The site on the target poses a mixed chemical problem. Its centre is greasy, built from aromatic and aliphatic side chains on a helix and a neighbouring short segment, yet lysines and arginines ring that centre, and a strand end and loop offer backbone groups that can hydrogen-bond. A binder must bury the greasy part, answer the positive charge and satisfy the exposed backbone at once. The target was N-alpha-acetyltransferase 40 from Pancrustacea, an enzyme that acetylates histone N-termini, and the binder was a designed protein of 81 residues. The structures were modelled and every verdict on binding came from computed interface scores; nothing here was measured.

Target sequence: MDERQLKKSRSKNKGKERRAAQKAERARIAAAQLLVKQANSIPEPLSKFPIFHKYERNGLSCRLICKRVKDVDPDMLEWAIDLCKRTMQPMYEKSTQGWHENEKREEMTEDAAWYLIAVDTVTEKPVAFSHFRFDMDYGHEVLYCYELHLEVECRNKGLGKFMMQVLELMAFSNQMHKVVLTVFKHNPDGMAFFTKCRYEIDETSPEDTYEETFDYNILSKLNKMKPTQKTSL

Starting design: MEEDLRRELRLLAEQYGAEDFMEFLRRFARTYDEELVASVVFELAPEYGDLFAEALPEVTGSPELTPEGVRRLLRRLRRRR

Here is the predicted structure of the unmutated complex.
């Protein structure tokens, strides 16, 4: 009686522990999804960050605006799509994926898209943008930077780093786990830029194998304010 | 306003190294009232002593960090372009 009942009790305890772990994981994901929903509900994301409203350095004078795609001026959105094409079409053509203009346009105009746009204060023309999203990625709440592009005249003047810092502050103040992005390996200037911005290879970045190679890296910057952050090994 | 600034500055102090943090302090000095920034920086400095020592060596090289000392430093950062 005692031995058989003890065995059943131990078996029930292992089942209970497995159920508790599954419940805890579901609760973590639900909390993460709520954070993403809250971040996407902010009507004026830059209003709390006056230090990011302007960039005035290295001969540039820009003001920054941040809007959901539905609230972006249609002419600015078309400019952003064109700049993306001018900048990235050659990179995609060298990739296994190829360049698919209609798919890119659909992606950049999806309801979930956010836009950070730098506008030259003298000409009143847009000169840089980022397409980003607050989303779930591999079970974590993230800011995903889909695009960061600058007109040639604005490059190498600190604006790109500044715009990434805007995204980072928005992400971390909204309790995102990390900022995530993808860079082609055949884009060495892009790899160098994000490395200088202290981005590192993300744990979800695919590794080349004997059977399959990848022409891109996934890079990220972790939120050091999150209390349960740990190194993946 | 002060609570938001404190939260934002703490996030930056936790997240960034000394070079970037100094640039953020310059932006704060240009954006906010000097006395407000100095008060928040003085409040946070004991908690982030190593960061301030690396970013602001002339301030933390002093035997005593004071609100007036912080204000003088912020004025210098605001003037630098």
């Amino acid at each position: 009686m005692d031995e058989r009942q003890l065995k059943k009790s131990r078996s029930k305890n292992k089942g209970k522990e497995r159920r508790a772990a599954q419940k805890a994981e579901r609760a973590r994901i639900a909390a993460a999804q709520l954070l993403v929903k809250q971040a996407n509900s902010i009507p004026e994301p830059l209003s709390k960050f006056p230090i990011f409203h302007k960039y005035e350095r290295n001969g540039l004078s820009c003001r920054l605006i941040c809007k959901r795609v539905k609230d972006v001026d249609p002419d600015m959105l078309e400019w952003a799509i064109d700049l993306c094409k001018r900048t990235m079409q050659p990179m995609y053509e060298k990739s296994t994926q190829g360049w698919h203009e209609n798919e890119k346009r659909e992606e950049m105009t999806e309801d979930a898209a956010w836009y950070l746009i730098a506008v030259d204060t003298v000409t009143e023309k847009p000169v840089a943008f980022s397409h980003f999203r607050f989303d779930m990625d591999y079970g974590h709440e993230v800011l995903y930077c889909y695009e960061l592009h600058l007109e040639v005249e604005c490059r190498n003047k600190g604006l790109g780093k500044f715009m990434m810092q805007v995204l980072e502050l928005m992400a971390f103040s909204n309790q995102m786990h990390k900022v995530v992005l993808t860079v082609f390996k055949h884009n060495p200037d892009g790899m160098a830029f994000f490395t200088k911005c202290r981005y590192e290879i993300d744990e979800t970045s695919p590794e080349d194998t004997y059977e399959e190679t990848f022409d891109y890296n996934i890079l990220s910057k972790l939120n050091k304010m999150k209390p349960t952050q740990k190194t993946s090994l | 306003m002060e609570e938001d600034l404190r939260r934002e500055l703490r996030l930056l102090a936790e997240q960034y190294g000394a070079e970037d943090f100094m640039e953020f302090l310059r932006r704060f000095a240009r954006t906010y009232d000097e006395e407000l920034v100095a008060s928040v920086v003085f409040e946070l400095a004991p908690e982030y002593g190593d960061l301030f020592a690396e970013a602001l060596p002339e301030v933390t090289g002093s035997p005593e960090l004071t609100p007036e000392g912080v204000r003088r430093l912020l004025r210098r950062l605001r003037r630098r372009r």

Two binder helices and the loop between them faced the site. On helix 1, L11 lay against the target's L169, F172 and S173, while E14 met M225. In the loop, Y16 hydrogen-bonded to E168. On helix 2, D20 and E23 formed salt bridges with K161 and R57, F24 covered F52 and Q165, and R27, F28 and T31 lined the surface around P50, I51 and F162. This design was the first reference; a mutant replaced it only when predicted to bind better.

The first mutant carried E8Q+Q15N, both on helix 1. E8 rested on the target's F49; Q15 touched F172 and K224 and hydrogen-bonded to the backbone of L222 and K224. Our model suggested that E8Q+Q15N enhanced recognition of the target, and the mutant became the reference. Q8 kept F49 and gained a hydrogen bond to the backbone of K48. N15 kept its packing and the bond to K224, but not the one to L222. The neutral amide at position 8 probably suited the exposed backbone, though the two substitutions were not separated.

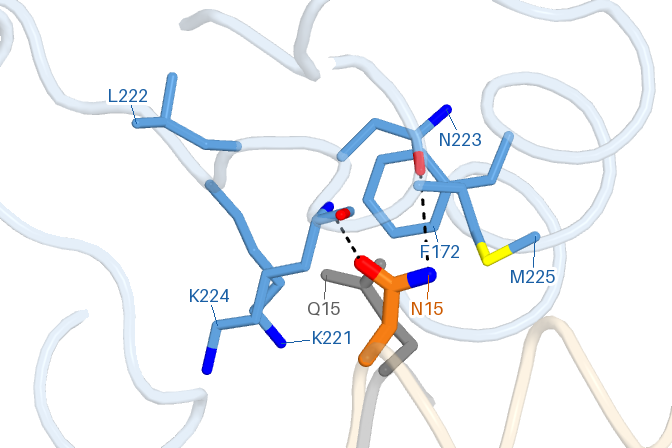
Close-up of Q15N near target residues F172, L222 and K224, with the old side chain gray, the new one orange and the target's residues blue. The close-ups each come from a single predicted structure, whose polar contacts are dashed; some don't hold up in repeat predictions, and the text doesn't count them.

Next came D20Y+E23K on helix 2, where D20 paired with the target's K161 and E23 with R57. It was D20Y+E23K whose predicted consequences for binding were then examined: binding worsened greatly, and the reference stood. The model could not place the mutant reliably, so no new contacts can be read. A likely reason is charge, since both acids were lost and a lysine was set near target arginine and lysine.

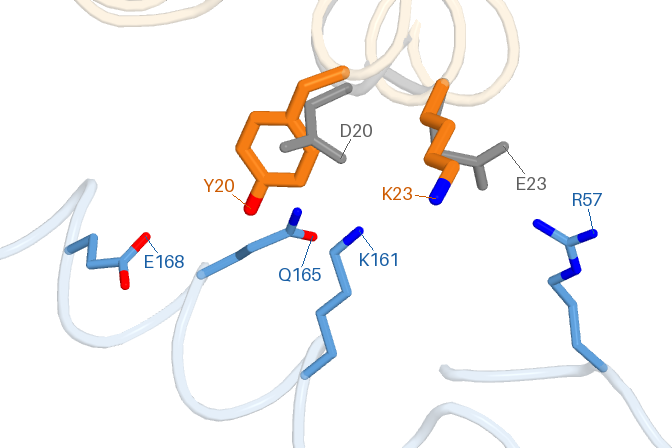
Close-up of D20Y and E23K near target residues R57, K161 and E168, with the variant laid onto the earlier design's pose.

The mutant D4E+R7L+Q8F+E23K changed three helix 1 positions and one on helix 2. D4 had no steady contact, R7 sat near the like-charged K48, Q8 held the K48 backbone and F49, and E23 paired with R57. The mutant was predicted to be a far weaker binder than the reference, which was kept. E4 did form a salt bridge with K48, and F8 spread over F49, I51, F52 and L169, while L7 only grazed M225. K23 made no steady contact. Losing the acid opposite R57 may have outweighed the added greasy contact, but the set was not dissected.

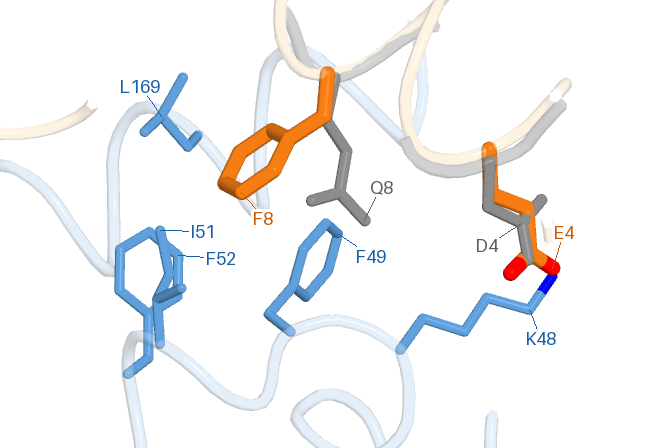
Close-up of Q8F and D4E near target residues K48, F49, I51, F52 and L169.

In D4H+N15A+E23Q+R27W, D4 again started without a steady contact. N15 touched F172 and K224 and bonded to the K224 backbone, E23 paired with R57, and R27 lay on I51 and F162 with a hydrogen bond to Q165. Of the two, the better predicted binder was the reference, by a wide margin. The mutant had no dependable modelled pose. A15 and Q23 would each have given up a polar or charged partner, which may have contributed; the share of each substitution is unknown.

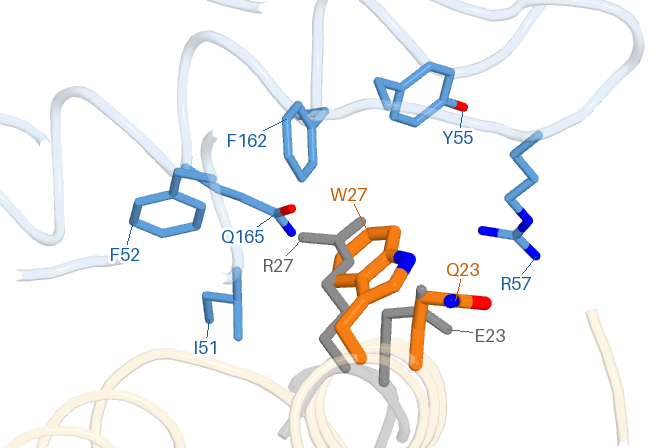
Close-up of R27W and E23Q near target residues I51, R57, F162 and Q165.

The mutant E23D+R27T shortened two helix 2 side chains, the acid paired with R57 and the arginine resting on I51 and F162 and bonded to Q165. With E23D+R27T installed, the binder was predicted to prove inferior, and the reference was retained. D23 kept the salt bridge to R57, whereas T27 reached only I51. The smaller residue at 27 probably left F162 and Q165 poorly covered.

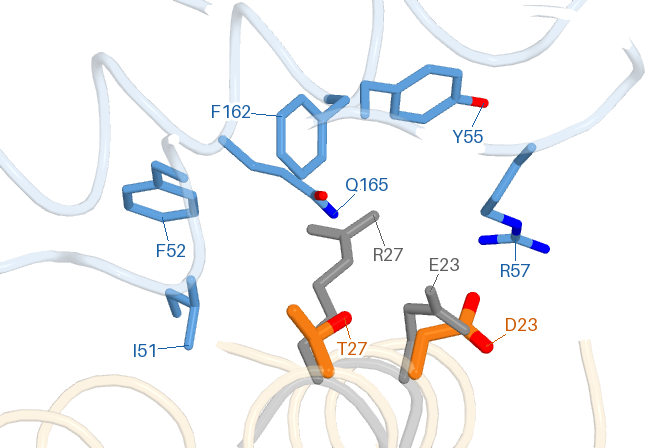
Close-up of R27T and E23D near target residues I51, R57, F162 and Q165.

N15M+D20Y+E23W+R27Q altered four contacting residues together: N15 at F172 and K224, D20 at K161, E23 at R57, and R27 at I51, F162 and Q165. What this combination did to predicted binding was weaken it severely, leaving the reference unchanged. No trustworthy pose emerged. Removing both acids facing the basic residues is a plausible cause, although M15 and Q27 changed at the same time.

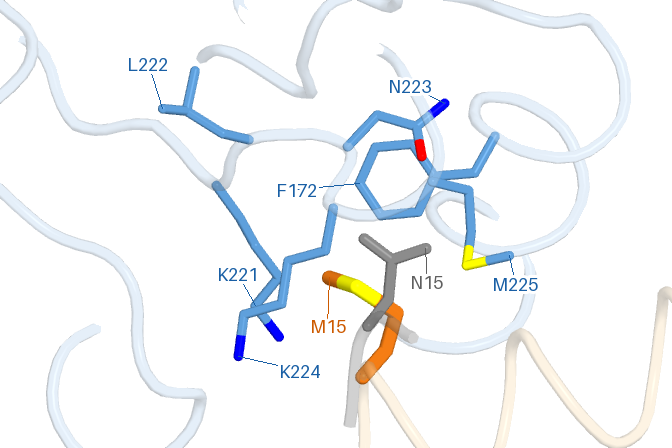
Close-up of N15M near target residues F172, L222, N223 and K224.

In N15Y+R27H, the first substitution replaced the amide at F172 and the K224 backbone, and the second replaced the arginine on I51, F162 and Q165. Our model suggested that N15Y+R27H strongly hindered recognition of the target, and the reference remained. The binder shifted in its modelled pose. Y15 covered L169, F172 and M225 but lost the backbone bond at K224; H27 stayed on I51 and F162 and bonded to the I51 backbone. Q8 left the K48 backbone for P50 and I51. The bulk of Y15 may have forced the shift.

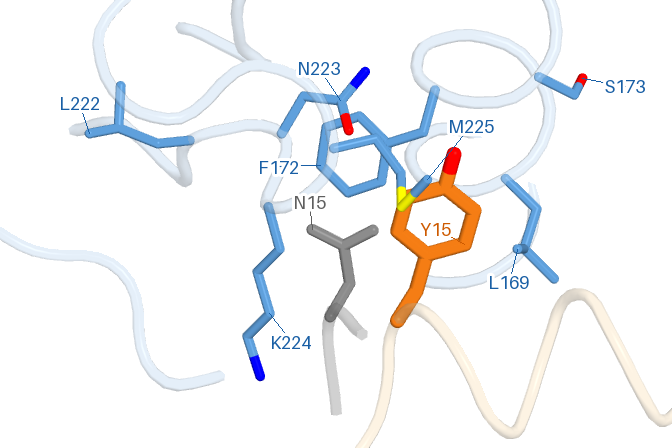
Close-up of N15Y near target residues L169, F172, K224 and M225.

E14G+Y16R removed the side chain that lay on M225 and replaced the loop tyrosine that bonded to and rested on E168. It was E14G+Y16R whose modelled effect came next: binding worsened by a large step, and the reference held its place. The pose could not be assigned with confidence. An arginine near E168 might have been expected to attract it, so charge alone does not account for the result; loss of the aromatic ring may matter more.

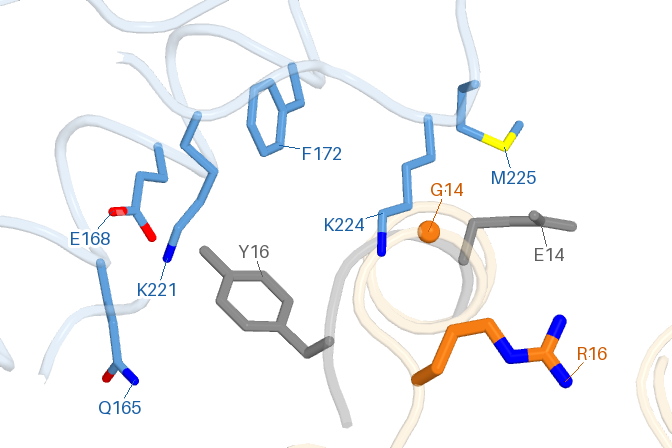
Close-up of Y16R and E14G near target residues E168, F172 and M225, with the variant laid onto the earlier design's pose.

The mutant G17D+F24L+R27N+T31V began from a loop glycine with no steady contact, F24 on F52 and Q165, R27 on I51, F162 and Q165, and T31 on P50 and I51. It was predicted to be a weaker binder than the reference, which was kept. D17 gained a salt bridge with R198 and V31 preserved both contacts of T31. L24 lost F52, however, and N27 kept only I51. Reduced cover of the greasy centre is the likeliest reading.

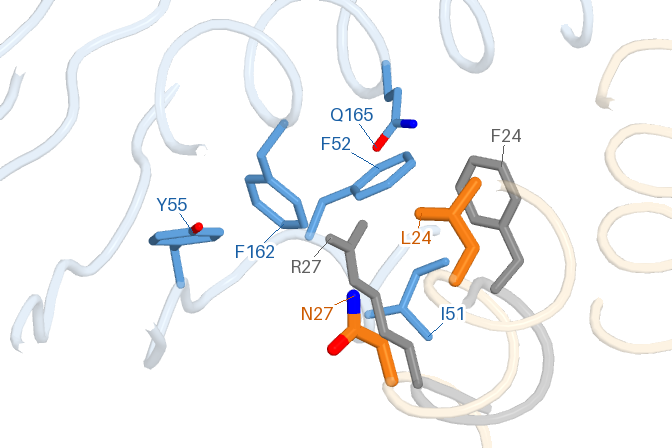
Close-up of R27N and F24L near target residues I51, F52, F162 and Q165.

In E23A+F24Y, an acid paired with R57 was replaced by a small neutral residue, and the phenylalanine on F52 and Q165 by a tyrosine. Of the two, the better computed binder was the reference, which therefore stayed. Y24 retained both contacts and added a hydrogen bond to Q165, while A23 made no steady contact. The unanswered charge on R57 probably cost more than the new bond returned, though F24Y was not tested alone.

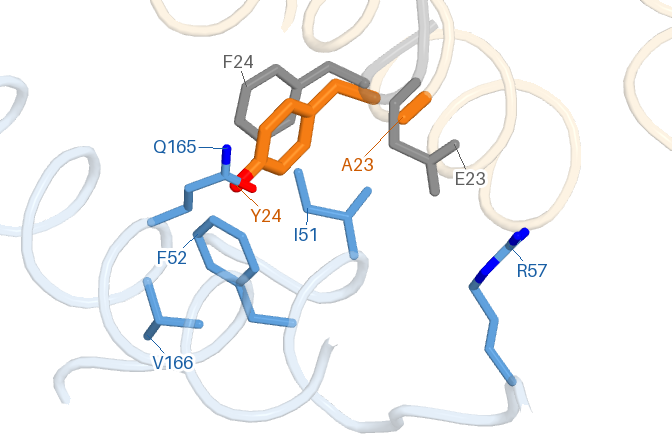
Close-up of F24Y and E23A near target residues F52, R57 and Q165.

L11G+Y16N acted at the turn-facing end of the site. L11 lay against L169, F172, S173 and M225, and Y16 both bonded to and covered E168. With L11G+Y16N installed, the binder was predicted to prove far inferior, so the reference was unchanged. The model gave no reliable placement. Glycine has no side chain with which to fill the greasy surface, a probable contributor alongside the lost tyrosine.

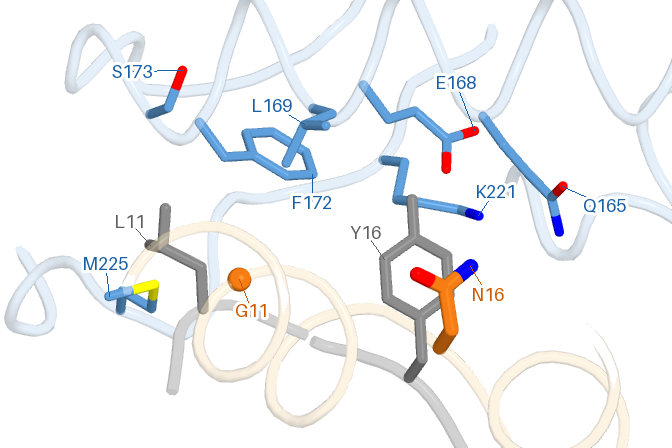
Close-up of L11G and Y16N near target residues E168, L169, F172 and M225.

D4E+R27Y+G49P+L51P joined a helix 1 and a helix 2 substitution to two prolines on helix 4. D4, G49 and L51 had no steady target contact; R27 lay on I51 and F162 and bonded to Q165. What this combination did to predicted binding was strengthen it, and the mutant became the new reference. Y27 covered I51, F52, F162 and Q165 and kept a hydrogen bond to Q165. Elsewhere, D20 gained R198 and E23 gained K161 as salt-bridge partners. E4 only grazed K48, and the prolines stayed clear of the target, so contacts do not reveal their effect. The aromatic ring at 27 probably suited the greasy patch.

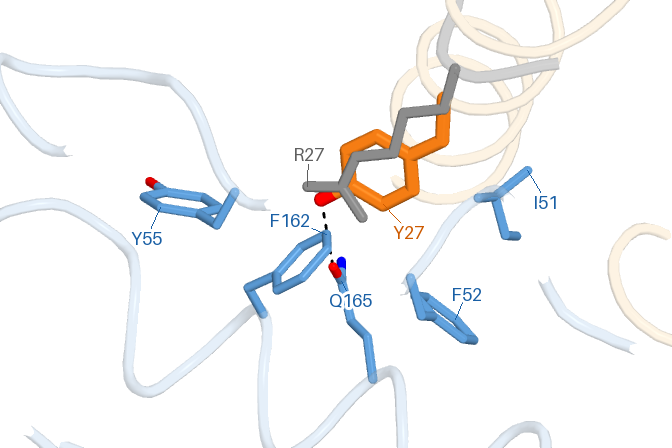
Close-up of R27Y near target residues I51, F52, F162 and Q165.

Q8M+N15E was built on this new reference. Q8 bonded to the K48 backbone and lay on F49; N15 touched F172 and bonded to N223 and to the K224 backbone. Our model suggested that Q8M+N15E greatly hindered recognition of the target, and the reference was kept. No pose could be trusted. Methionine cannot replace the side-chain hydrogen bond of Q8, which may explain part of the loss; an acid near K224 did not rescue the pair.

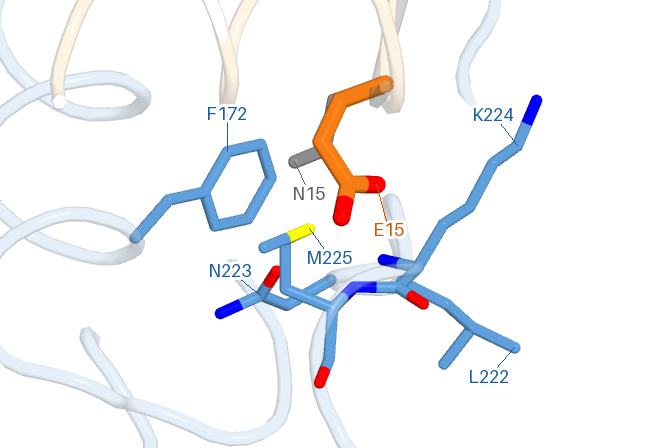
Close-up of N15E near target residues F172, N223 and K224, with the variant laid onto the earlier design's pose.

In E19K+E23D+F24L+Y27Q, all four positions were on helix 2. E19 lightly touched R198, E23 paired with R57 and K161, F24 covered F52 and Q165, and Y27 spanned I51, F52, F162 and Q165. It was this combination whose predicted consequences were assessed: binding worsened, and the reference remained. K19 had no steady contact, D23 only skimmed R57, and L24 lost F52. Q27 bonded to the backbone of I51 and K54 but covered less surface. Lost aromatic contact with F52 is a reasonable explanation, shared with the weakened charge pairs.

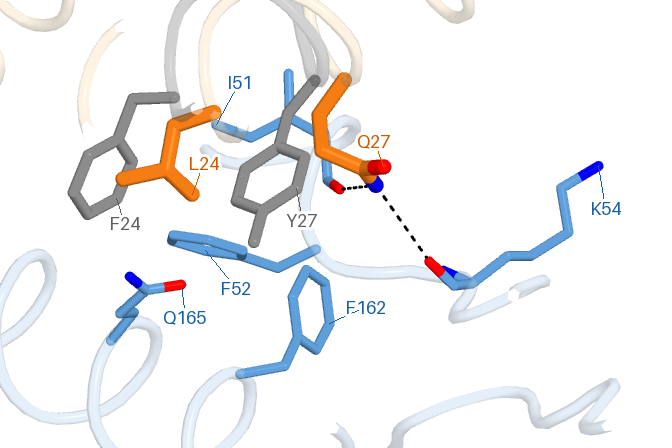
Close-up of Y27Q and F24L near target residues I51, F52, K54, F162 and Q165.

G17D+L36M changed a loop glycine and a helix 3 leucine, neither in steady contact with the target. The mutant was predicted to be a weaker binder than the reference, which was retained. D17 formed a salt bridge with R198, M36 remained away from the target, and Y27 no longer lay on Q165. The contacts do not explain why a gained salt bridge came with poorer predicted binding.

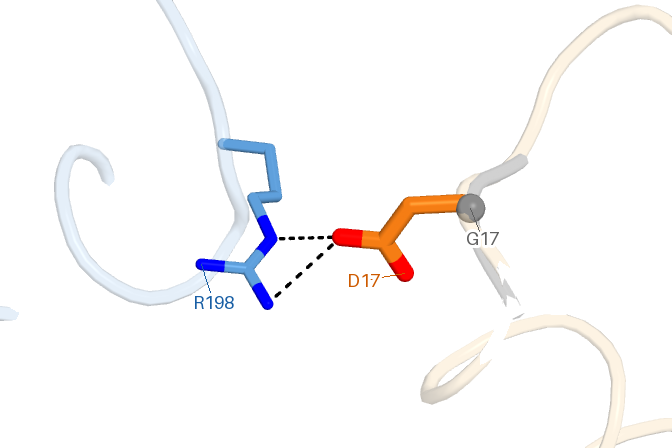
Close-up of G17D near target residue R198.

N15D+Y16N+Y27W+T31W replaced four contacting residues. N15 met F172, N223 and the K224 backbone; Y16 met E168 and F172; Y27 covered I51, F52, F162 and Q165; T31 lay on P50 and I51. Of the two, the reference was by far the better modelled binder, and it was kept. The mutant's pose was unreliable. Two large tryptophans may have been too bulky for this face, but the polar changes at 15 and 16 cloud that inference.

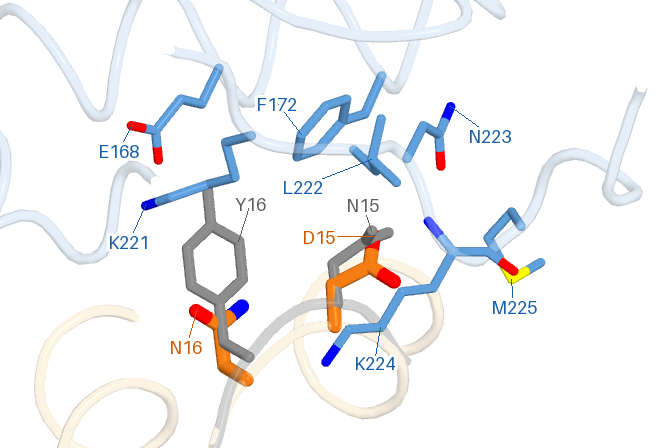
Close-up of N15D and Y16N near target residues E168, F172, N223 and K224, with the variant laid onto the earlier design's pose.

In L11I+E23D+T31V+E43Q, L11 lay on L169, F172, S173 and M225, E23 paired with R57 and K161, T31 covered P50 and I51, and E43 on helix 3 had no steady contact. With these substitutions installed, the binder was predicted to prove inferior, leaving the reference in place. I11 and V31 kept every listed contact. D23 held K161 and bonded to Q165 but lost R57, perhaps because its side chain is shorter. Whether that loss alone lowered the prediction is unclear.

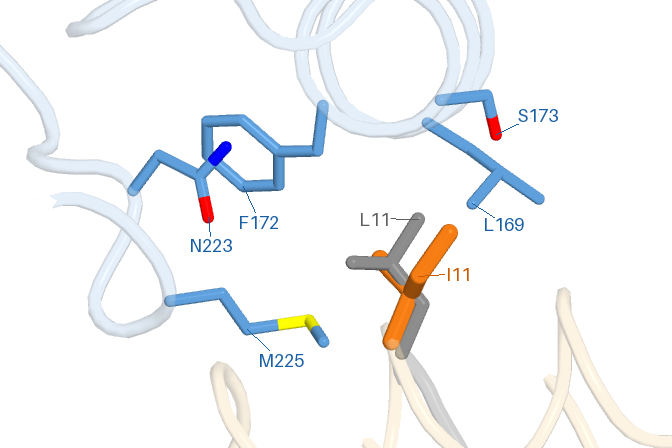
Close-up of L11I near target residues L169, F172, S173 and M225.

F21Q+Y27R paired a helix 2 residue without steady target contact with the tyrosine on I51, F52, F162 and Q165. What F21Q+Y27R did to predicted binding was weaken it, so the reference stood. R27 kept I51, F162 and the hydrogen bond to Q165 but lost F52. D20 also lost R198, and N15 lost N223. Arginine probably covered the greasy patch less well than the aromatic ring, although F21Q may have contributed.

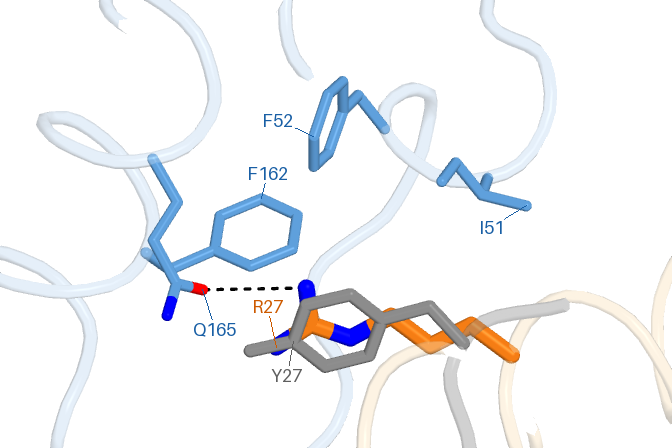
Close-up of Y27R near target residues I51, F52, F162 and Q165.

The best design overall was therefore the mutant that added D4E+R27Y+G49P+L51P to E8Q+Q15N. It was predicted to bind far better than the starting design, with a confidently modelled interface.

Final design: MEEELRRQLRLLAENYGAEDFMEFLRYFARTYDEELVASVVFELAPEYPDPFAEALPEVTGSPELTPEGVRRLLRRLRRRR

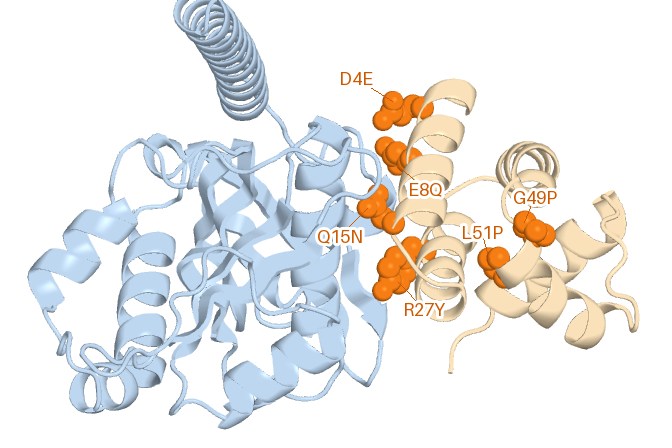
The whole final complex, with the target pale blue, the binder pale orange and the side chains that differ from the start shown as orange spheres.

For this target, the predictions favor a binder whose two helices divide the work. On helix 2, positions 24 and 27 carry the greasy centre and seem to want aromatic side chains: phenylalanine at 24, and tyrosine at 27 to cover I51, F52 and F162 while bonding to Q165. Tryptophan at 27 appeared only in failing combinations, so aromaticity alone is not a guarantee. Positions 20 and 23 call for acids facing K161, R57 and R198. Glutamate is favored at 23; aspartate there sometimes kept a salt bridge, yet always appeared in weaker combinations.

On helix 1, leucine at 11 fills the surface around L169 and F172, and small or medium amides at 8 and 15 serve the exposed backbone at K48 and K224. Tyrosine at 16 should stay beside E168. The predictions advise against lysine at 23, large or charged replacements at 15, and loss of the ring at 16. They also caution that an added contact, such as D17 with R198 or a greasy residue at 8, need not improve the whole. Most substitutions were tried in groups, so these preferences are guides, not isolated effects, and actual binding remains unknown.